# Side-chain substitutions in a minibinder against a Trichinella DUF7041 protein

The target is a DUF7041 domain-containing protein from Trichinella, and the sequence used may represent one domain of it. The starting design is a 63-residue minibinder. Every structure and effect described here comes from computational prediction, and no binding has been measured.

Target: MIPSRRNMNDAGHPSSNAVSTTLTVPTFNAVDRKLWFLRLDLFFQHQHIFDEFDKLHMALSAMPDEMVADLWDFLPNALNLPDPFTTFKHLCLKRTAQTKDQRILQALMNEELNDDKPSQFLRRLQRLLGGASDDIVESLFFSKLPLPIRTALVPFQDRPLIERAELADQIAAV

Starting binder: MIRRFEDILDPKEDKRAAKILNRLYEANIKRREEEGIPFKSHRRERIPLPDGNYKLIYTYEYP

Folding the sequences together gives this model.
Amino acid sequence: MIPSRRNMNDAGHPSSNAVSTTLTVPTFNAVDRKLWFLRLDLFFQHQHIFDEFDKLHMALSAMPDEMVADLWDFLPNALNLPDPFTTFKHLCLKRTAQTKDQRILQALMNEELNDDKPSQFLRRLQRLLGGASDDIVESLFFSKLPLPIRTALVPFQDRPLIERAELADQIAAV
Amino acid sequence: MIRRFEDILDPKEDKRAAKILNRLYEANIKRREEEGIPFKSHRRERIPLPDGNYKLIYTYEYP
Repeated sequence: MIPSRRNMNDAGHPSSNAVSTTLTVPTFNAVDRKLWFLRLDLFFQHQHIFDEFDKLHMALSAMPDEMVADLWDFLPNALNLPDPFTTFKHLCLKRTAQTKDQRILQALMNEELNDDKPSQFLRRLQRLLGGASDDIVESLFFSKLPLPIRTALVPFQDRPLIERAELADQIAAV
Repeated sequence: MIRRFEDILDPKEDKRAAKILNRLYEANIKRREEEGIPFKSHRRERIPLPDGNYKLIYTYEYP
């Protein structure tokens, strides 16, 4: 276990001259999240941490910012439930159980631009297709744009995809 | 008892992580108020770091 600067169960705040002892939460493992949650549960048992909000706070503090940001779509709802850490864990593990092929198929069949801005739609596709190649995400994004918008973007093929999505926002606003 | 939670955030990245952590802070306070066992004190701090990131610190003092 690698020590972390994250401060769990530390009683040292705001001691005048005391050096705070930093308790170490298991390092987030994006590749094997089941293992990470197992290590978390063992850490909580050993440190006698039972409060669901404390557990959730420690878990989120151990995660990279980009991973926490990806939870925007379900974490606020979990915070209103009686067992927010247990709920978070189950939703995290359920989401990662979907195969890459299922996520691609869902995006091909079910995801549409609707009335979203193109840039919001691109971010939704990137979230759903996490781990898919940039070429697949780009192809799907453009395939779902209305033809007038797609045609207007042809001169900008050399620009990064996010810039083209933002240009599409401006074109759609007209 | 006092617990302190720290996160290091990049101000140039998507701010949704900071918003989620702030929602957790607010929900934790609200939950304890509704249960009739509020924190004795609570504080949120944002400290700029030399590398351009910032540290977000949540401190709770339990009754």

The binder meets the target with a helix and neighboring strands. Along its helix, I20 and L24 lie against a hydrophobic surface formed by target F53, L56, L60, W72, L75 and L79. Binder R16, K19 and R23 gather around target W72, while N28 and R31 reach target F53. On the first strand, binder F5 rests against target H57 and M58, and R3 forms a salt bridge with target D54.

Each variant is compared with the incumbent, the best design up to that point.

## 1. I2E

I2E leaves predicted binding essentially unchanged. The isoleucine, on the binder's first strand, only grazes target P14, and the glutamate finds no lasting partner. So peripheral a position probably contributes little with either side chain. The starting design remains the incumbent.

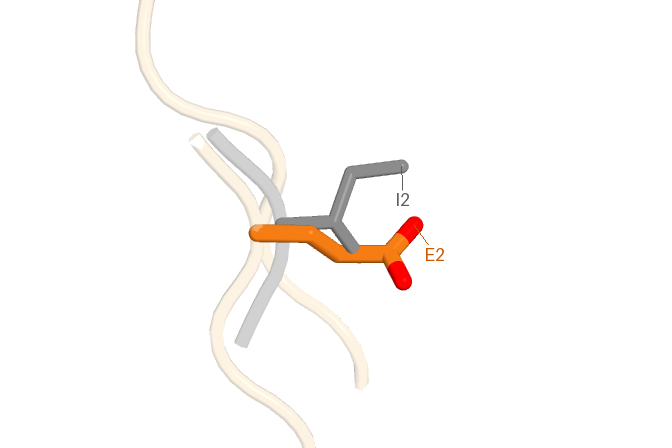
I2E with the old binder laid onto the new pose, the old side chain gray and the new orange; target residues, blue in these close-ups, are too distant to be drawn here. Only one of the repeated predictions is pictured each time, with dashes for its possible hydrogen bonds; only those that persist from model to model count as bonds in the text.

## 2. N28E

N28E is expected to hurt. The asparagine, on the binder's helix, lies against target F53, and with glutamate the complex cannot be placed reliably. A longer, negatively charged side chain may be a poor neighbor for that aromatic ring and for the nearby target D51. N28 stays.

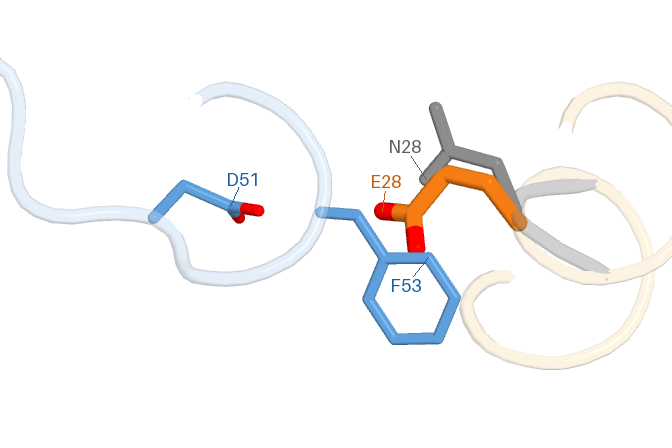
N28E laid onto the earlier design's pose, with target D51 and F53.

## 3. R16A

R16A brings a large predicted gain. The arginine, early in the binder's helix, lies against target A69 and W72. Alanine gives up the tryptophan but keeps target A69 and adds target V68, while its backbone forms a hydrogen bond to target D65. Removing a long side chain plausibly lets this end of the helix settle closer. This variant becomes the incumbent.

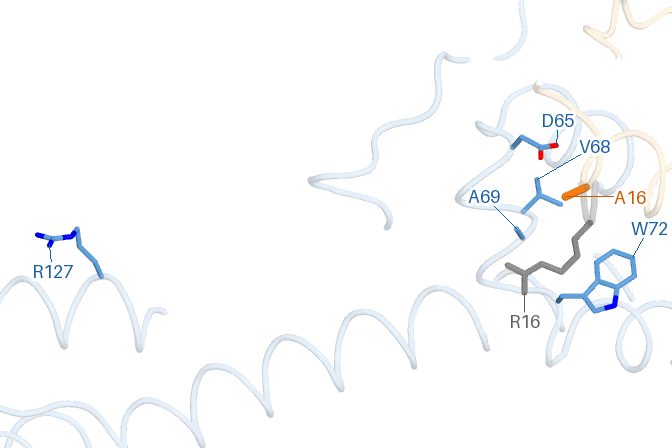
R16A with target D65, V68, A69, W72 and R127.

## 4. A27D

A27D is strongly disfavored by the calculation. The helical alanine makes only glancing contact with target F53 and L79, yet the aspartate variant has no dependable binding arrangement. A carboxylate here would probably lose water beside nonpolar groups without gaining a partner. Even a light contact can restrict what a position accepts, and A27 is kept.

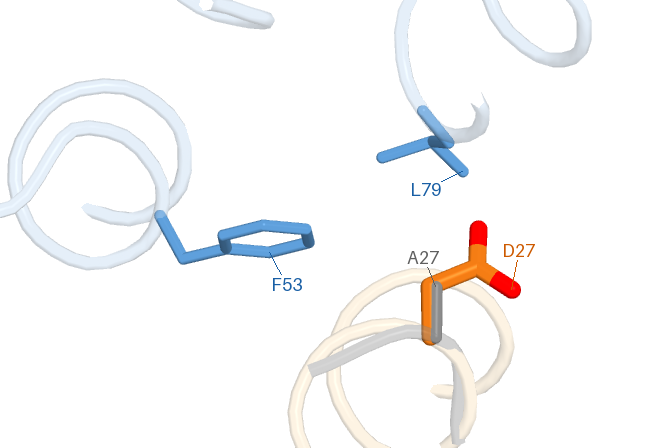
A27D laid onto the earlier design's pose, with target F53 and L79.

## 5. F5E

With F5E, predicted binding is much weaker. The phenylalanine on the binder's first strand covers target D54, H57 and M58, whereas glutamate leaves the pose uncertain. The likely cost is twofold: a broad nonpolar surface disappears, and a negative charge arrives near target D54. The incumbent stands.

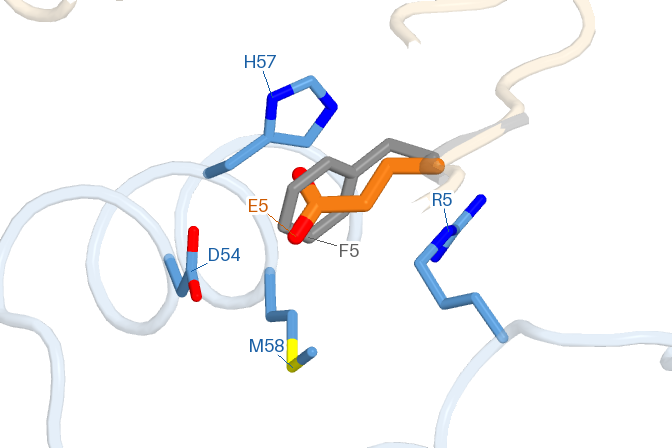
F5E laid onto the earlier design's pose, with target R5, D54, H57 and M58.

## 6. R31Q

R31Q produces a large predicted loss. The arginine, late in the binder's helix, leans on target F53 and donates a hydrogen bond to the backbone of target L81. With glutamine, no trustworthy pose emerges. The shorter, neutral side chain may be unable to serve both the ring and the loop, so R31 remains.

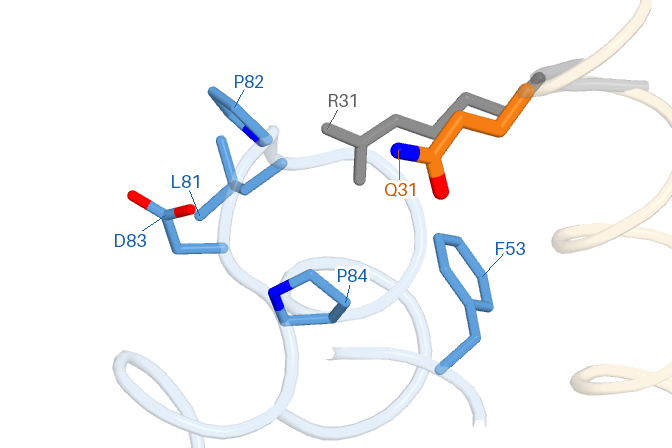
R31Q laid onto the earlier design's pose, with target F53, L81, P82, D83 and P84.

## 7. N28D

Predicted affinity is far lower with N28D. Where asparagine rests against target F53, aspartate leaves the binder without a reliable placement. The two side chains are almost the same size, so this result, together with N28E, suggests that negative charge is unwelcome here. The substitution is dropped.

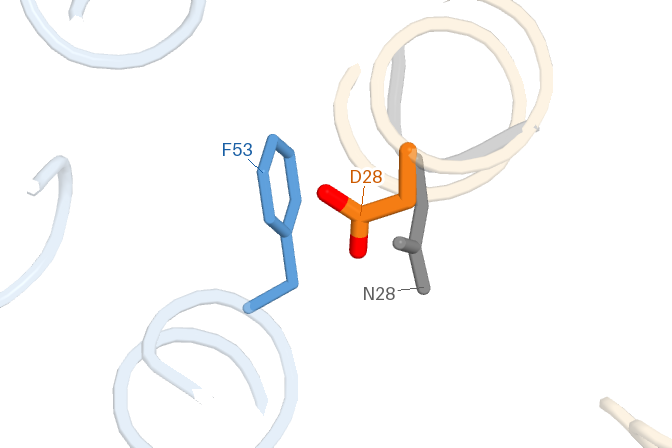
N28D laid onto the earlier design's pose, with target F53.

## 8. N28Y

N28Y is expected to hurt considerably. Tyrosine keeps the contact with target F53 and also lies against target D51 and D54, forming hydrogen bonds to both. Elsewhere, binder Y60 gains target H57 and binder D7 leans on target S61. However, binder R3 no longer rests against target D54, binder D7 loses its hydrogen bond to target H57, and binder A16 leaves target V68.

The ring may earn its local contacts by disturbing the wider fit. The incumbent keeps its asparagine.

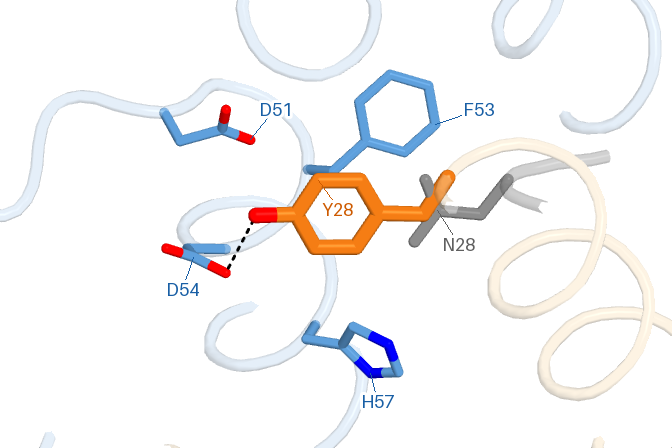
N28Y with target D51, F53, D54 and H57.

## 9. N28F

The calculation strongly disfavors N28F. Phenylalanine might seem a natural partner for target F53, which the asparagine touches, but the resulting pose is unreliable. Both aromatic and both acidic replacements fare worse than asparagine, suggesting that the site suits a compact, uncharged side chain. N28 is retained.

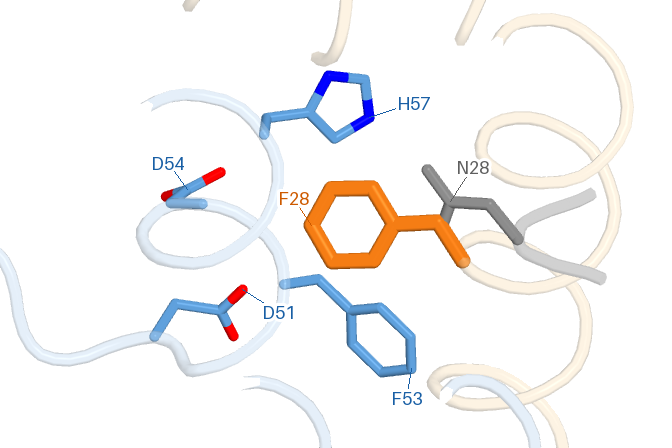
N28F with target D51, F53, D54 and H57.

## 10. L21F

L21F gives a large predicted loss. The helical leucine touches target H57, and phenylalanine extends that contact to target L60 and S61, but the binder shifts. Binder A16 and A17 lose their backbone hydrogen bonds to target D65, and A16 parts from target V68.

New contacts, from binder D14 to target D65 and from binder A17 and I20 to target V68, apparently do not compensate. The ring probably pushes the helix out of its seat, and L21 stays.

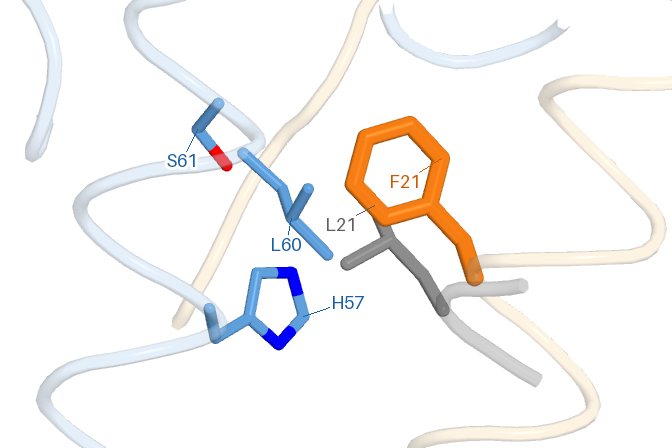
L21F with target H57, L60 and S61.

## 11. K15R

Predicted binding is weaker with K15R. Near the start of the binder's helix, lysine and arginine alike only brush target D65. Binder R4 picks up a contact with target H13, but the contacts do not explain the loss. The incumbent is unchanged.

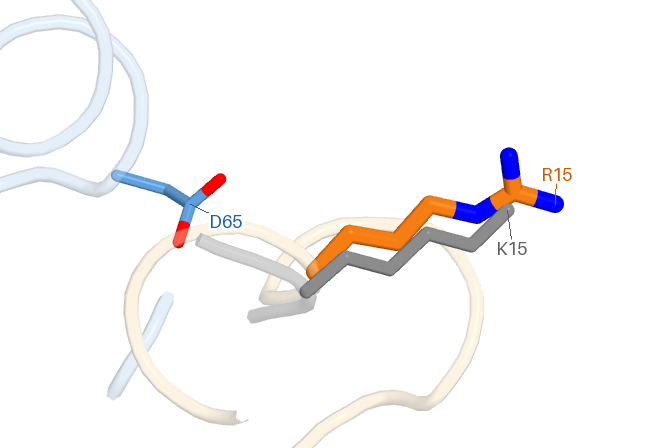
K15R with target D65.

## 12. L24P

L24P is expected to hurt badly. The leucine sits mid-helix among target F53, L56, H57 and L79, and with proline the binder has no convincing placement. Proline offers less nonpolar reach and lacks the backbone NH needed for helical hydrogen bonding, so it probably damages both the contact and the helix that presents it. L24 is kept.

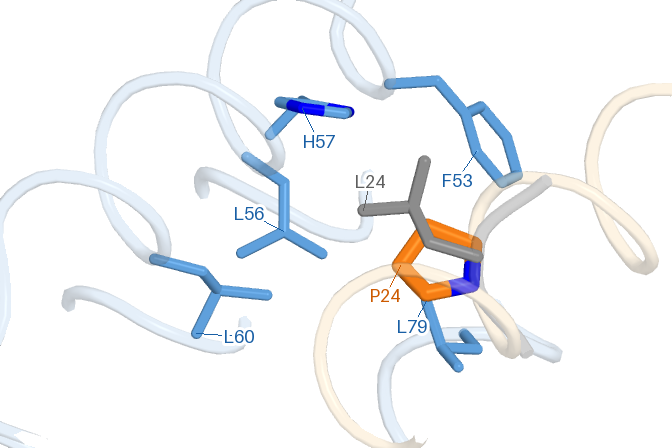
L24P laid onto the earlier design's pose, with target F53, L56, H57, L60 and L79.

## 13. E13K

E13K is favored by the calculation. In the loop before the binder's helix, both glutamate and lysine make only marginal contact with target D65, so no new direct interaction accounts for the gain. Reversing the charge may ease repulsion from that aspartate at a distance. The new incumbent carries E13K and R16A.

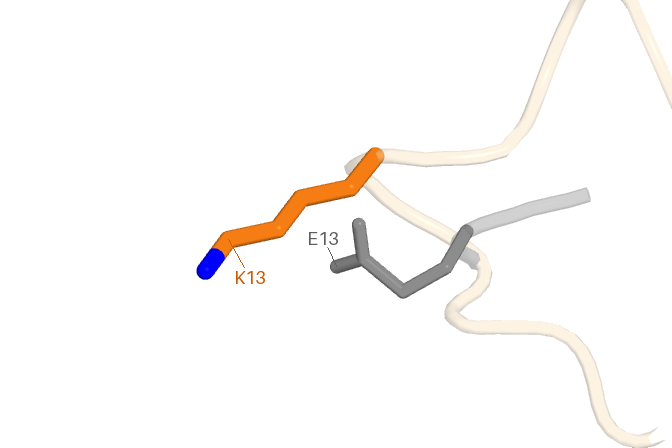
E13K, with no target residue near enough to be drawn.

## 14. D7Y

With D7Y, predicted affinity falls sharply. The aspartate on the binder's first strand forms hydrogen bonds to target H57 and S61. Tyrosine bonds to the side chain and backbone of target H57 and lies against target H57, L60 and S61, but the pose moves.

Binder A17 and L21 now touch target W72, and binder Y60 bonds to target H57, while binder A16 loses target D65, V68 and A69. As with L21F, added bulk seems to unseat the start of the helix. D7 remains.

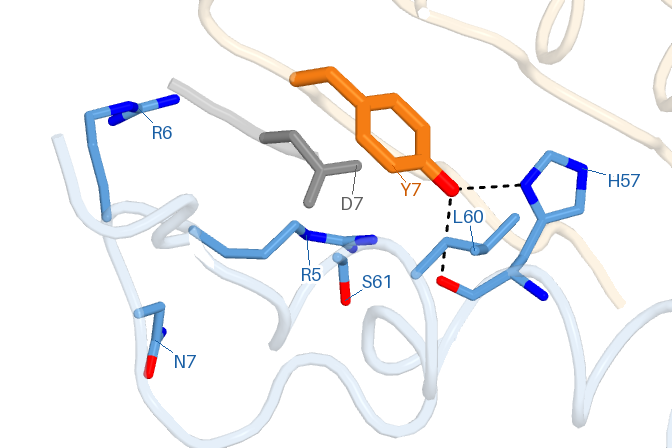
D7Y with target R5, R6, N7, H57, L60 and S61.

## 15. R31Q

R31Q, now on the incumbent containing E13K, is again a large predicted loss. Here the arginine lies against target F53 and forms a salt bridge with target D51. Neutral glutamine cannot make that bridge, and its pose is uncertain. The arginine's polar partner differs between models, so its value may lie in reaching several acceptors. It is retained.

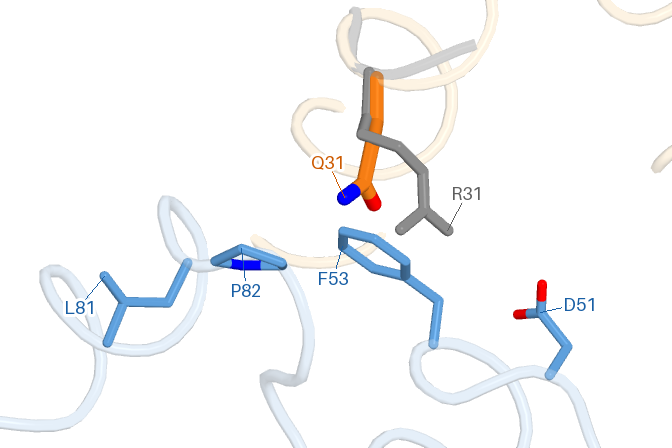
R31Q laid onto the earlier design's pose, with target D51, F53, L81 and P82.

## 16. I37R

I37R is expected to help. Neither isoleucine nor arginine at this binder loop position has a persistent contact with the target. Nearby, binder R31 gains hydrogen bonds to the backbone of target L79 and L81. The benefit may therefore be indirect, although the contacts do not show how it arises. I37R joins E13K and R16A in the incumbent.

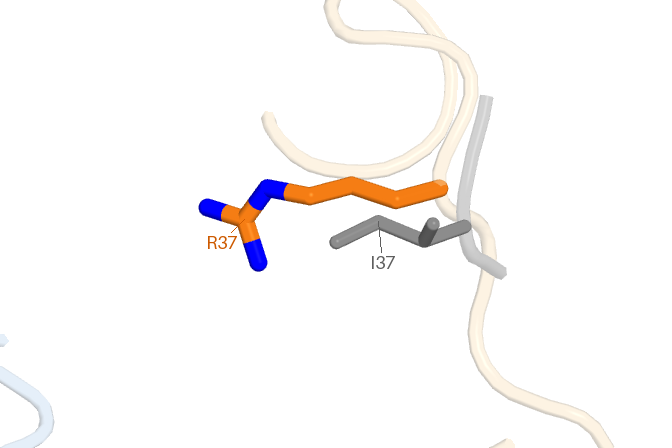
I37R, with no target residue near enough to be drawn.

## 17. I20M

Predicted affinity is lower with I20M. The helical isoleucine fits among target L60, W72, L75 and L79. Methionine exchanges target L79 for target V68, while binder A27 moves from target F53 to target L79. Both side chains are hydrophobic, so the branched, less flexible shape of isoleucine may simply fill this site better. I20 stays.

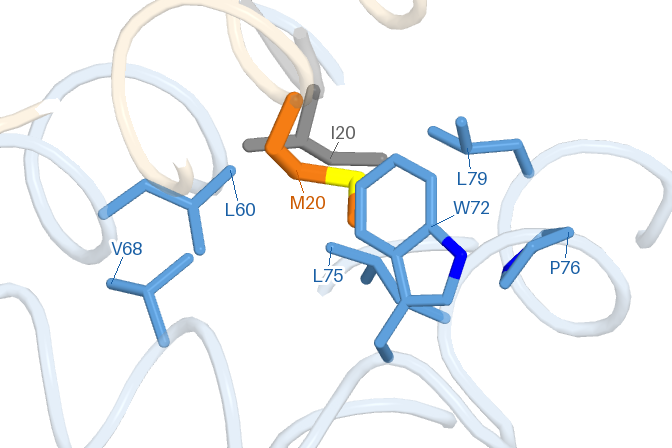
I20M with target L60, V68, W72, L75, P76 and L79.

## 18. F5L

F5L is disfavored by the calculation. Phenylalanine spans target M8, D54, H57 and M58, but leucine holds only target H57 and M58. Binder R23 gains a contact with target W72, apparently too little to make up the difference. Taken with F5E, this suggests that both nonpolar character and the breadth of the ring matter. F5 is kept.

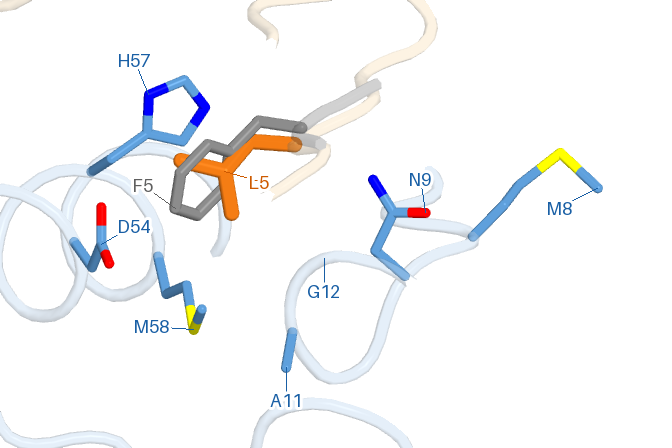
F5L with target M8, N9, A11, G12, D54, H57 and M58.

## 19. R31Q

On the incumbent containing I37R, R31Q makes predicted binding weaker, though less severely than before. Glutamine keeps the contact with target F53 but loses the arginine's hydrogen bonds to the backbone of target L79, L81 and P82. This supports the inference that arginine's reach and hydrogen-bonding head are what count. The incumbent stands.

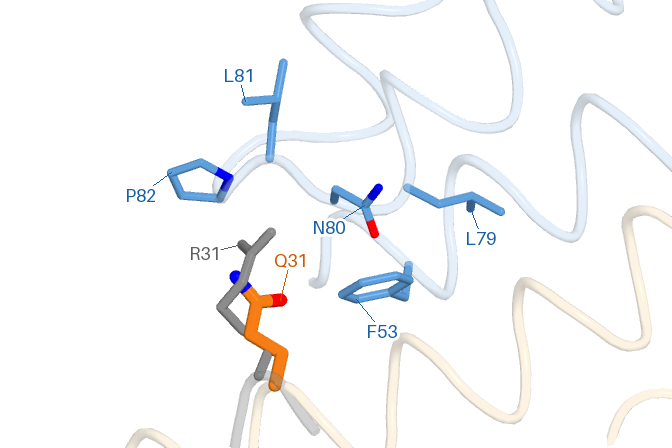
R31Q with target F53, L79, N80, L81 and P82.

## The resulting design and what the target favors

The best design overall carries E13K, R16A and I37R. Its predicted binding is much stronger than that of the start, and its interface is modelled with confidence.

Final binder: MIRRFEDILDPKKDKAAAKILNRLYEANIKRREEEGRPFKSHRRERIPLPDGNYKLIYTYEYP

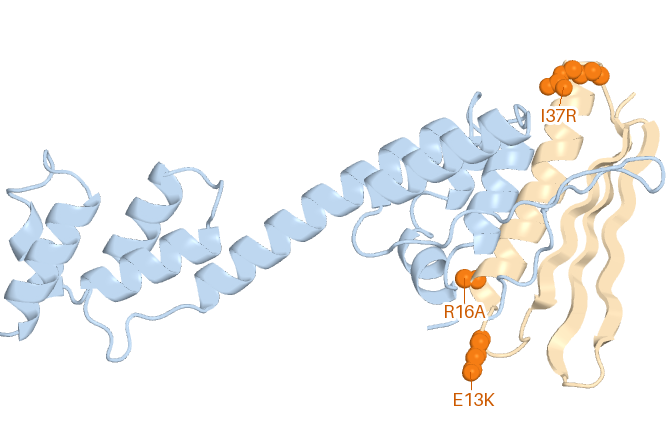
The whole final complex, with the target pale blue, the binder pale orange and the side chains that differ from the start as orange spheres.

The predictions favor a helix with branched hydrophobic side chains, binder I20 and L24, set into the surface running from target F53 through L60 and L79 to W72. At one end, a small residue at binder position 16 appears to let the backbone approach target D65. At the other, target F53 suits compact, uncharged neighbors at binder positions 27 and 28, plus arginine at 31 to reach the adjacent target loop.

Around target H57, the calculations prefer a broad aromatic ring at binder position 5, a short hydrogen-bonding side chain at 7, and leucine over phenylalanine at 21. Positive charge is favored at binder loop positions 13 and 37, for reasons the direct contacts leave open.

The predictions argue against acidic side chains at binder positions 5, 27 and 28, proline at 24, and aromatic rings at 7, 21 and 28. Even conservative swaps, such as K15R and I20M, can carry a predicted cost. Where a larger side chain adds local contacts, the modelled benefit depends on whether the rest of the binder stays seated.